Substitutions in an antibody against a Pluralibacter KTSC domain-containing protein

The target is a KTSC domain-containing protein from Pluralibacter.

Target sequence: MEIYANKKGTSGVKAYEIEQDSITVYFKNSSVYLYNASHPGSAVVAEMQKLARRGEGLNDYINQHVKADCFVLKR

Starting antibody Fv, numbered sequentially along each chain: VH: QVQLVQSGAEVKKPGSSVKVSCKASGGNFNKYATSWVRQAPGQGLEWMGWIVPGIGATHYAQKFQGRVTITADESTSTAYMELSSLRSEDTAVYYCARMQGDHEYWGQGTLVTVSS VL: DIQMTQSPSSLSASVGDRVTITCRASQGILGFLNWYQQKPGKAPKLLIYDASTLQSGVPSRFSGSGSGTDFTLTISSLQPEDFATYYCQQLLNLRETFGQGTKVEIK

In silico complex, binder last:
Amino acid sequence: MEIYANKKGTSGVKAYEIEQDSITVYFKNSSVYLYNASHPGSAVVAEMQKLARRGEGLNDYINQHVKADCFVLKR
Amino acid sequence: QVQLVQSGAEVKKPGSSVKVSCKASGGNFNKYATSWVRQAPGQGLEWMGWIVPGIGATHYAQKFQGRVTITADESTSTAYMELSSLRSEDTAVYYCARMQGDHEYWGQGTLVTVSS
Amino acid sequence: DIQMTQSPSSLSASVGDRVTITCRASQGILGFLNWYQQKPGKAPKLLIYDASTLQSGVPSRFSGSGSGTDFTLTISSLQPEDFATYYCQQLLNLRETFGQGTKVEIK
């Protein structure tokens, strides 16, 4: 698990885990979502992985381009 | 509105296996994790593991690794928990739980009694 | 696995009392902490998630606080329906662990 840098200080993302074709995103409200090649797709996951490592823009990208196209692992 | 309905109580002998079912109605079975939690008489809650049916991903508590298998049947919206090599200390109420939206839903519990 | 230790194991209190229950994690859990209420013969009920956020429909007399390893559930004015057992749960890394529980009994 990697701590999300949250460079803007306003993101709802707390942490993330990156695997080959997936990213698990941990949100401040205790929600945990899995994004993979099935939902939302590998190209979107690759972009999310870049944004997660950069530490900014991930939550905005999710809200604008991904929305609820994921799996819900926990709340 | 989500409802979780579990299979009925069971009495088992030591060394056998038990498989408890948890049928979901409403909501989106494949998208959300289903967790299994047990509670021995007079004891606290103990997390066993979870499954995400749409991808088949599972995680198990270390205590149960090797004895527990959690599965799901997408066509019937039913999750299963199978515990093998039963011992008397496995006597407990077994719950399934799942969240969807802002709500967390629990099954009614299934009593499994392990006695000779 | 991360160990969760609750304090006290049980307590006796009167209606109107302020009740405080603590939960300590064996390592930092980044605020991934839930509180549950359970009455005899019933499934647990989620009260608080993310350490301090009240679940919808839960009375405002319940509050959660803490960070890192030390977390607290407070009931500001105990009501008759609050006599129950309370559990904390950590959810870091999708591996969940419950505390051993705190039984709140009528004095």

All structures and outcomes here are computed predictions, not measurements, and real binding may differ.

1. The starting design, our first reference, has no reliably modelled position on the target, so its contacts are unknown. Can you tell whether heavy-chain p.Val52Leu + p.Met99Gln damages the interface? Prediction: No, it likely benefits binding greatly. Heavy-chain Leu52 rests against target Phe71 and Leu73, while heavy-chain Gln99 lies against target Arg75 and hydrogen-bonds to its backbone. Longer hydrophobic reach and a new polar anchor may both help, though their effects are not separated here. This candidate becomes the reference.

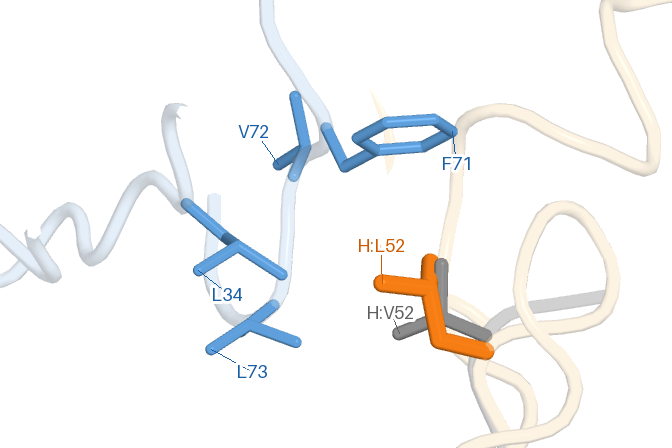
Heavy-chain p.Val52Leu, with the old side chain gray, the new one orange, and target Leu34, Phe71, Val72 and Leu73 blue. Dashes in these pictures mark polar contacts in a single prediction; some don't hold up in repeat predictions, and the text doesn't count them.

2. Heavy-chain Tyr32 leans on target Val72, and light-chain Leu33 grazes target Ser30. How does heavy-chain p.Tyr32Val + light-chain p.Leu33Ser look for binding? Prediction: Very poor; modelled binding deteriorates sharply. No dependable complex emerges. Both side chains shrink and may leave their loops less supported, but either could be responsible. The reference stands.

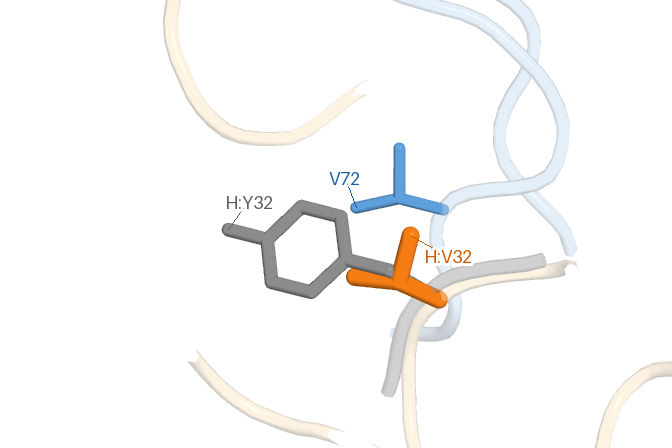
Heavy-chain p.Tyr32Val beside target Val72.

3. Light-chain Asn93 makes glancing contact with target Met1 and Tyr26. Would you label light-chain p.Asn93Asp a gain, a loss or neutral? Prediction: Neutral. The aspartate has no lasting contact with the target, which suggests that the asparagine's contacts contribute little. The substitution is not kept.

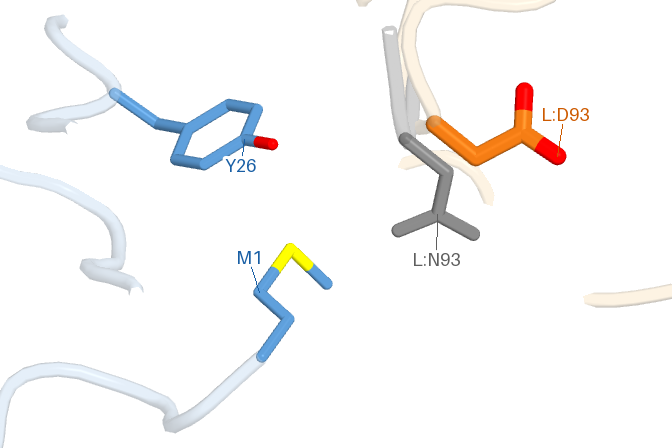
Light-chain p.Asn93Asp with target Met1 and Tyr26.

4. Heavy-chain Lys31 hydrogen-bonds to the backbone of target Ala68, and both touches target Val72 and pairs backbones with it. Heavy-chain Gln99 holds target Arg75. After heavy-chain p.Lys31Arg + p.Gln99Asp, does binding go down? Prediction: Yes, it is expected to fall. On the target, the arginine exchanges Ala68 for His39, Phe71 and a salt bridge to Asp69, while the aspartate bridges to Lys74 but loses the Arg75 backbone bond. Heavy-chain Glu104 also bridges to target Lys74. The added charge pairs apparently fail to repay what is lost, and neither substitution is kept.

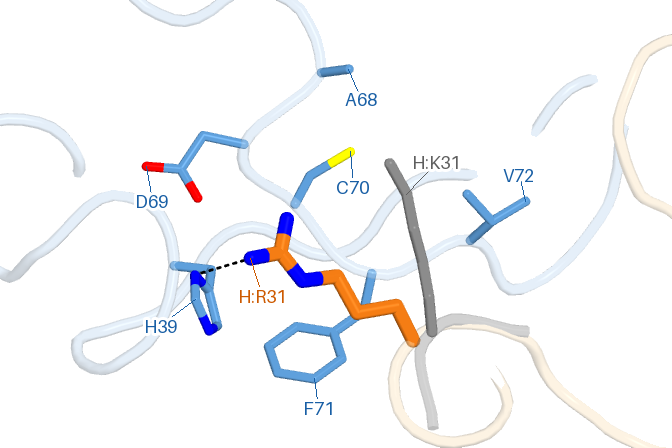
Heavy-chain p.Lys31Arg among target His39, Ala68, Asp69, Phe71 and Val72.

5. Return to heavy-chain Lys31, next to target Ala68 and Val72. Does heavy-chain p.Lys31Arg alone enhance binding? Prediction: No, it reduces computed binding. Arginine again reaches target His39, Asp69 and Phe71 and keeps the backbone pairing, but gives up the bond to Ala68 and the packing against Val72. Lysine's fit therefore seems to matter beyond its charge, and it stays.

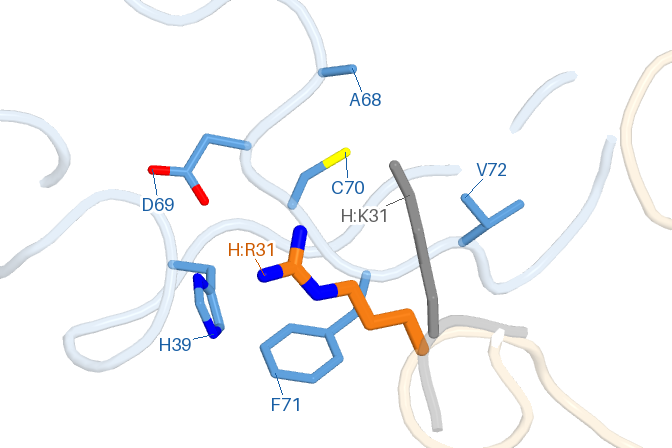
Heavy-chain p.Lys31Arg near target His39 and the stretch from Ala68 to Val72.

6. Heavy-chain Ala33 pairs backbones with target Val72 and touches target Leu73, while heavy-chain Leu52 covers target Phe71 and Leu73. Would you say heavy-chain p.Ala33Asp + p.Leu52Trp damages the interface? Prediction: Yes, binding likely suffers badly. The antibody can no longer be placed with confidence. A charge beside a hydrophobic patch could be costly, as could an oversized ring, and this pair cannot distinguish the two. The reference is unchanged.

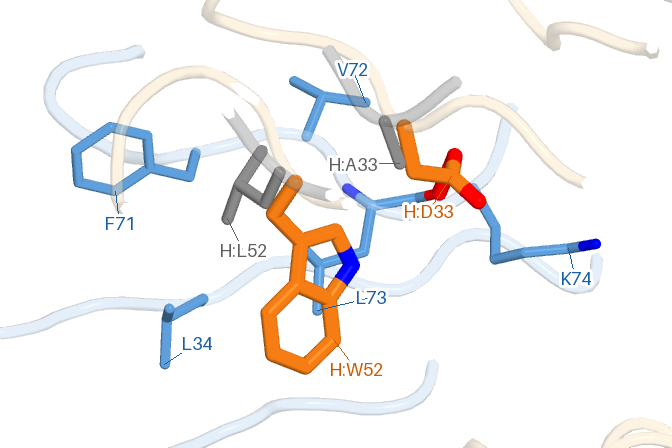
Heavy-chain p.Ala33Asp + p.Leu52Trp with target Leu34 and Phe71 through Lys74.

7. Light-chain Leu94 sits against target Leu73. How does light-chain p.Leu94Trp look for binding? Prediction: Poor, with a large expected decline. Tryptophan still meets target Leu73 and adds target Thr24, so the contacts do not explain the result. Its bulk may be hard to accommodate. Leucine remains.

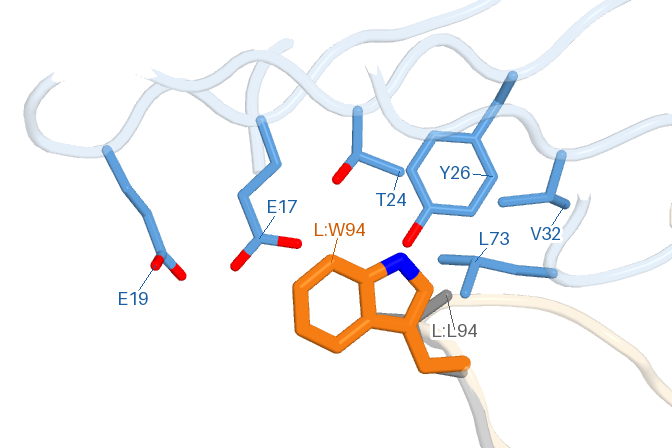
Light-chain p.Leu94Trp near target Thr24, Tyr26, Val32 and Leu73.

8. Heavy-chain Tyr32 contacts target Val72, whereas heavy-chain Asp102 only brushes target Arg75. Is heavy-chain p.Tyr32Gln + p.Asp102Glu a gain, a loss or neutral? Prediction: A large loss. There is no trustworthy arrangement from which to read contacts. Removal of the aromatic ring, shared with candidate 2, is a plausible cause, although neither candidate isolates it. Both substitutions are dropped.

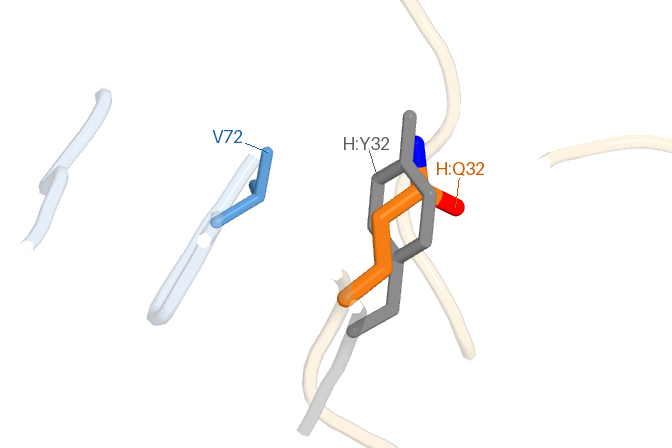
Heavy-chain p.Tyr32Gln beside target Val72.

9. Heavy-chain Ala57, in CDR-H2, makes no consistent contact with the target. Does heavy-chain p.Ala57Leu enhance binding? Prediction: Yes, it enhances modelled binding. Leucine just reaches target Leu34 and may extend the hydrophobic edge of the interface, though so faint a contact is an incomplete explanation. This candidate becomes the reference.

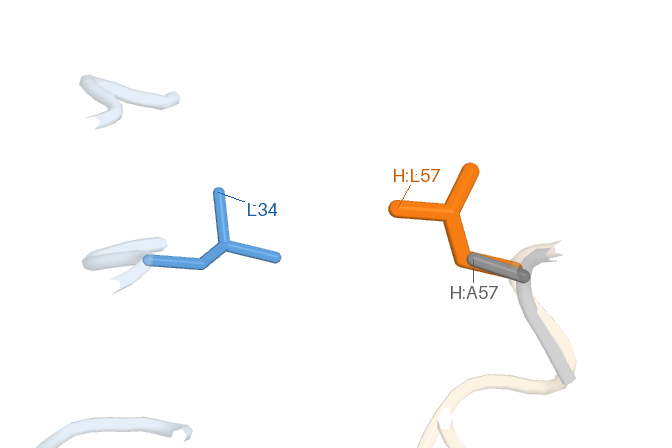
Heavy-chain p.Ala57Leu beside target Leu34.

10. Light-chain Phe32 nestles among target Lys14, Tyr26, Ser30 and Val32. Does binding drop after light-chain p.Phe32Gln? Prediction: Yes, it likely drops steeply. Glutamine only skims target Lys14, Tyr26 and Ser30. Light-chain Leu94 picks up target Val32, but light-chain Glu96 loses its packing and salt bridge with target Lys74. A flexible amide probably cannot fill the space of a broad nonpolar ring. Phenylalanine is retained.

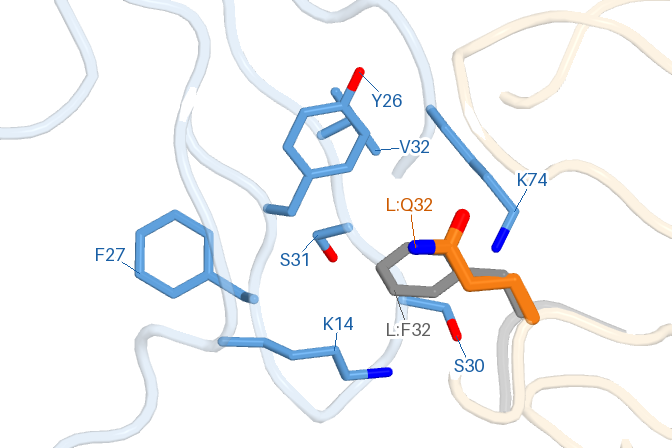
Light-chain p.Phe32Gln with target Lys14, Tyr26, Ser30, Val32 and Lys74.

11. Consider heavy-chain Tyr32 again, resting on target Val72. Can you tell whether heavy-chain p.Tyr32Leu harms the interface? Prediction: Yes, binding likely suffers severely. The complex becomes uncertain, this time through a single substitution. Since valine and glutamine also appear in unfavorable candidates, the position seems to need tyrosine's shape or hydroxyl, perhaps to support CDR-H1. Tyrosine stays.

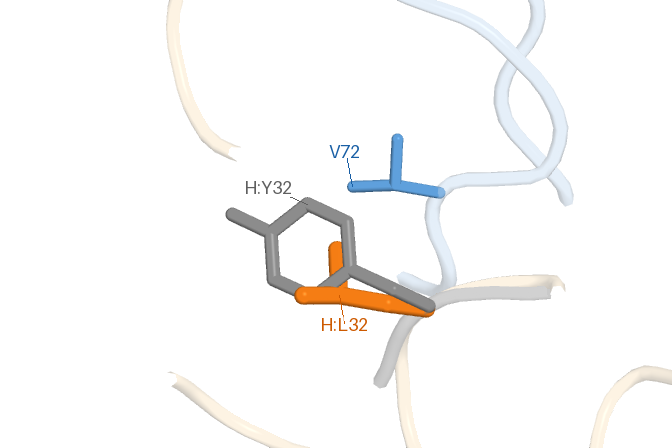
Heavy-chain p.Tyr32Leu beside target Val72.

12. Heavy-chain Ala33 shares a backbone hydrogen bond with target Val72 and presses against target Leu73. How does heavy-chain p.Ala33Gly look? Prediction: Very poor; computed binding deteriorates greatly. No reliable binding position remains. Glycine could still make the backbone bond, so the likelier costs are the missing methyl group and a looser loop. The reference keeps alanine.

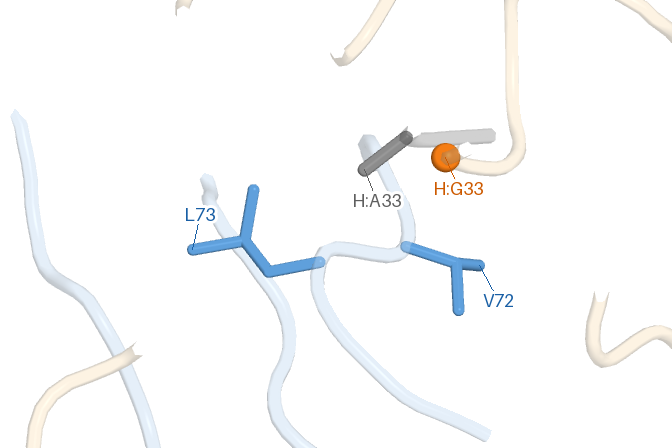
Heavy-chain p.Ala33Gly with target Val72 and Leu73.

13. Heavy-chain Lys31 engages target Ala68 and Val72, and heavy-chain Leu52 spans target Phe71 and Leu73. Which label fits heavy-chain p.Lys31Arg + p.Leu52Val: gain, loss or neutral? Prediction: Loss, by a wide margin. Arginine turns to target His39 and Phe71, now without the Asp69 salt bridge, and valine reaches target Phe71 but not Leu73. Arginine alone costs less in candidate 5, albeit against an earlier reference, which suggests that leucine's extra length matters. Neither substitution is carried forward.

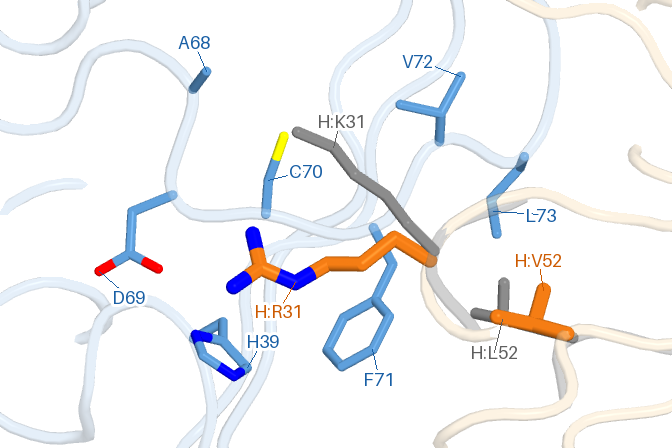
Heavy-chain p.Lys31Arg + p.Leu52Val with target His39 and Ala68 through Leu73.

14. Light-chain Glu96, in CDR-L3, lies against target Lys74 and forms a salt bridge with it. Does binding go down with light-chain p.Glu96Asp? Prediction: No, it is expected to go up instead. Aspartate keeps the salt bridge without the packing, and light-chain Leu94 now settles against target Lys74. The shorter acid may satisfy the charge while leaving the lysine's hydrocarbon stem to a nonpolar neighbor. This is the new reference.

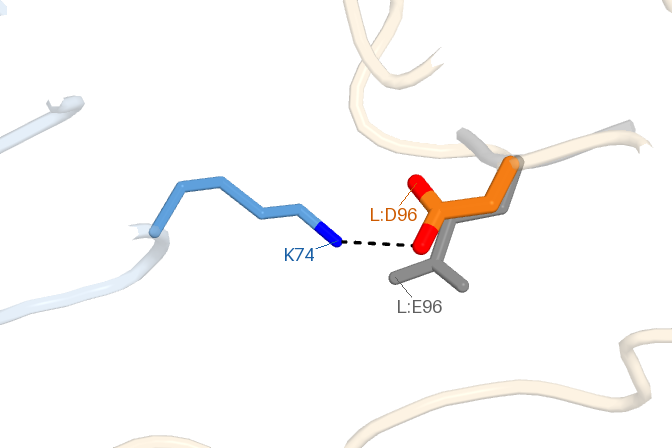
Light-chain p.Glu96Asp beside target Lys74.

15. Heavy-chain Trp50 contacts target Leu73, and light-chain Tyr49, a framework residue, contacts target Arg75. Does heavy-chain p.Trp50Met + light-chain p.Tyr49Phe enhance binding? Prediction: Yes, modelled binding strengthens. Methionine scarcely reaches target Leu73, while phenylalanine meets target Asn29 as well as Arg75. Heavy-chain Ile55 gains contact with target Leu34, and light-chain Asp50 gains hydrogen bonds to the backbones of target Asn29 and Ser30. Trimming bulk may let these neighbors approach, though neither substitution can be credited alone. Both enter the reference.

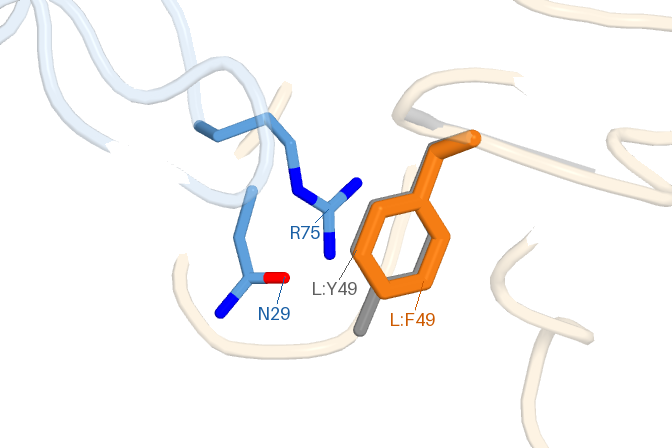
Light-chain p.Tyr49Phe with target Asn29 and Arg75.

16. Light-chain Leu30 touches target Ile3 and hydrogen-bonds through its own backbone to target Lys14. Would you expect light-chain p.Leu30Val to damage the interface? Prediction: Yes, binding likely suffers heavily. Valine keeps the bond but rests on target Lys14 instead of Ile3. Light-chain Phe32 loses target Val32, and light-chain Asp50 trades its bonds to the backbones of target Asn29 and Ser30 for one from its own backbone to that serine. The shorter, beta-branched side chain may shift how the light chain sits. Leucine is retained.

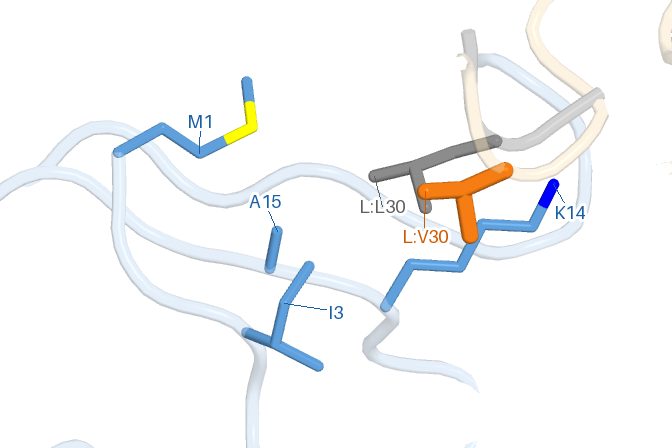
Light-chain p.Leu30Val with target Met1, Ile3, Lys14 and Ala15.

The best design overall is candidate 15, with a confidently modelled interface and far better predicted binding than the start. It carries heavy-chain p.Trp50Met + p.Val52Leu + p.Ala57Leu + p.Met99Gln and light-chain p.Tyr49Phe + p.Glu96Asp.

Final sequence: VH: QVQLVQSGAEVKKPGSSVKVSCKASGGNFNKYATSWVRQAPGQGLEWMGMILPGIGLTHYAQKFQGRVTITADESTSTAYMELSSLRSEDTAVYYCARQQGDHEYWGQGTLVTVSS VL: DIQMTQSPSSLSASVGDRVTITCRASQGILGFLNWYQQKPGKAPKLLIFDASTLQSGVPSRFSGSGSGTDFTLTISSLQPEDFATYYCQQLLNLRDTFGQGTKVEIK

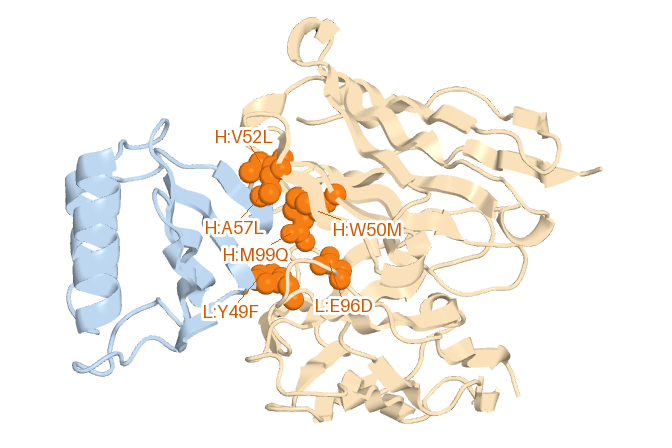
The whole final complex, with the target pale blue, the antibody pale orange, and side chains that differ from the start as orange spheres.

What, then, does this target want? Along its strand from Phe71 to Lys74, the predictions favor backbone pairing surrounded by closely fitted side chains: heavy-chain Lys31, Tyr32 and Ala33, with medium-sized hydrophobic residues at heavy-chain 52, 55 and 57 and light-chain 94. They favor a short acid at light-chain 96 for target Lys74. The preferred design also offers heavy-chain Gln99 to the backbone of target Arg75.

Around target Ile3, Lys14 and Tyr26 to Val32, the predictions favor leucine's reach at light-chain 30 and an aromatic ring at light-chain 32. Light-chain Leu92 adds packing there, and light-chain Asp50 supplies hydrogen bonds and a salt bridge. Heavy-chain Met50 and light-chain Phe49 are supported only as a pair.

The predictions argue against replacing the aromatic residue at position 32 of either antibody chain, shortening heavy-chain Ala33 or light-chain Leu30, and placing tryptophan at light-chain 94 or arginine at heavy-chain 31. Those last substitutions reach new target residues yet lower predicted binding, so an added contact seems worthwhile only when the surrounding fit survives.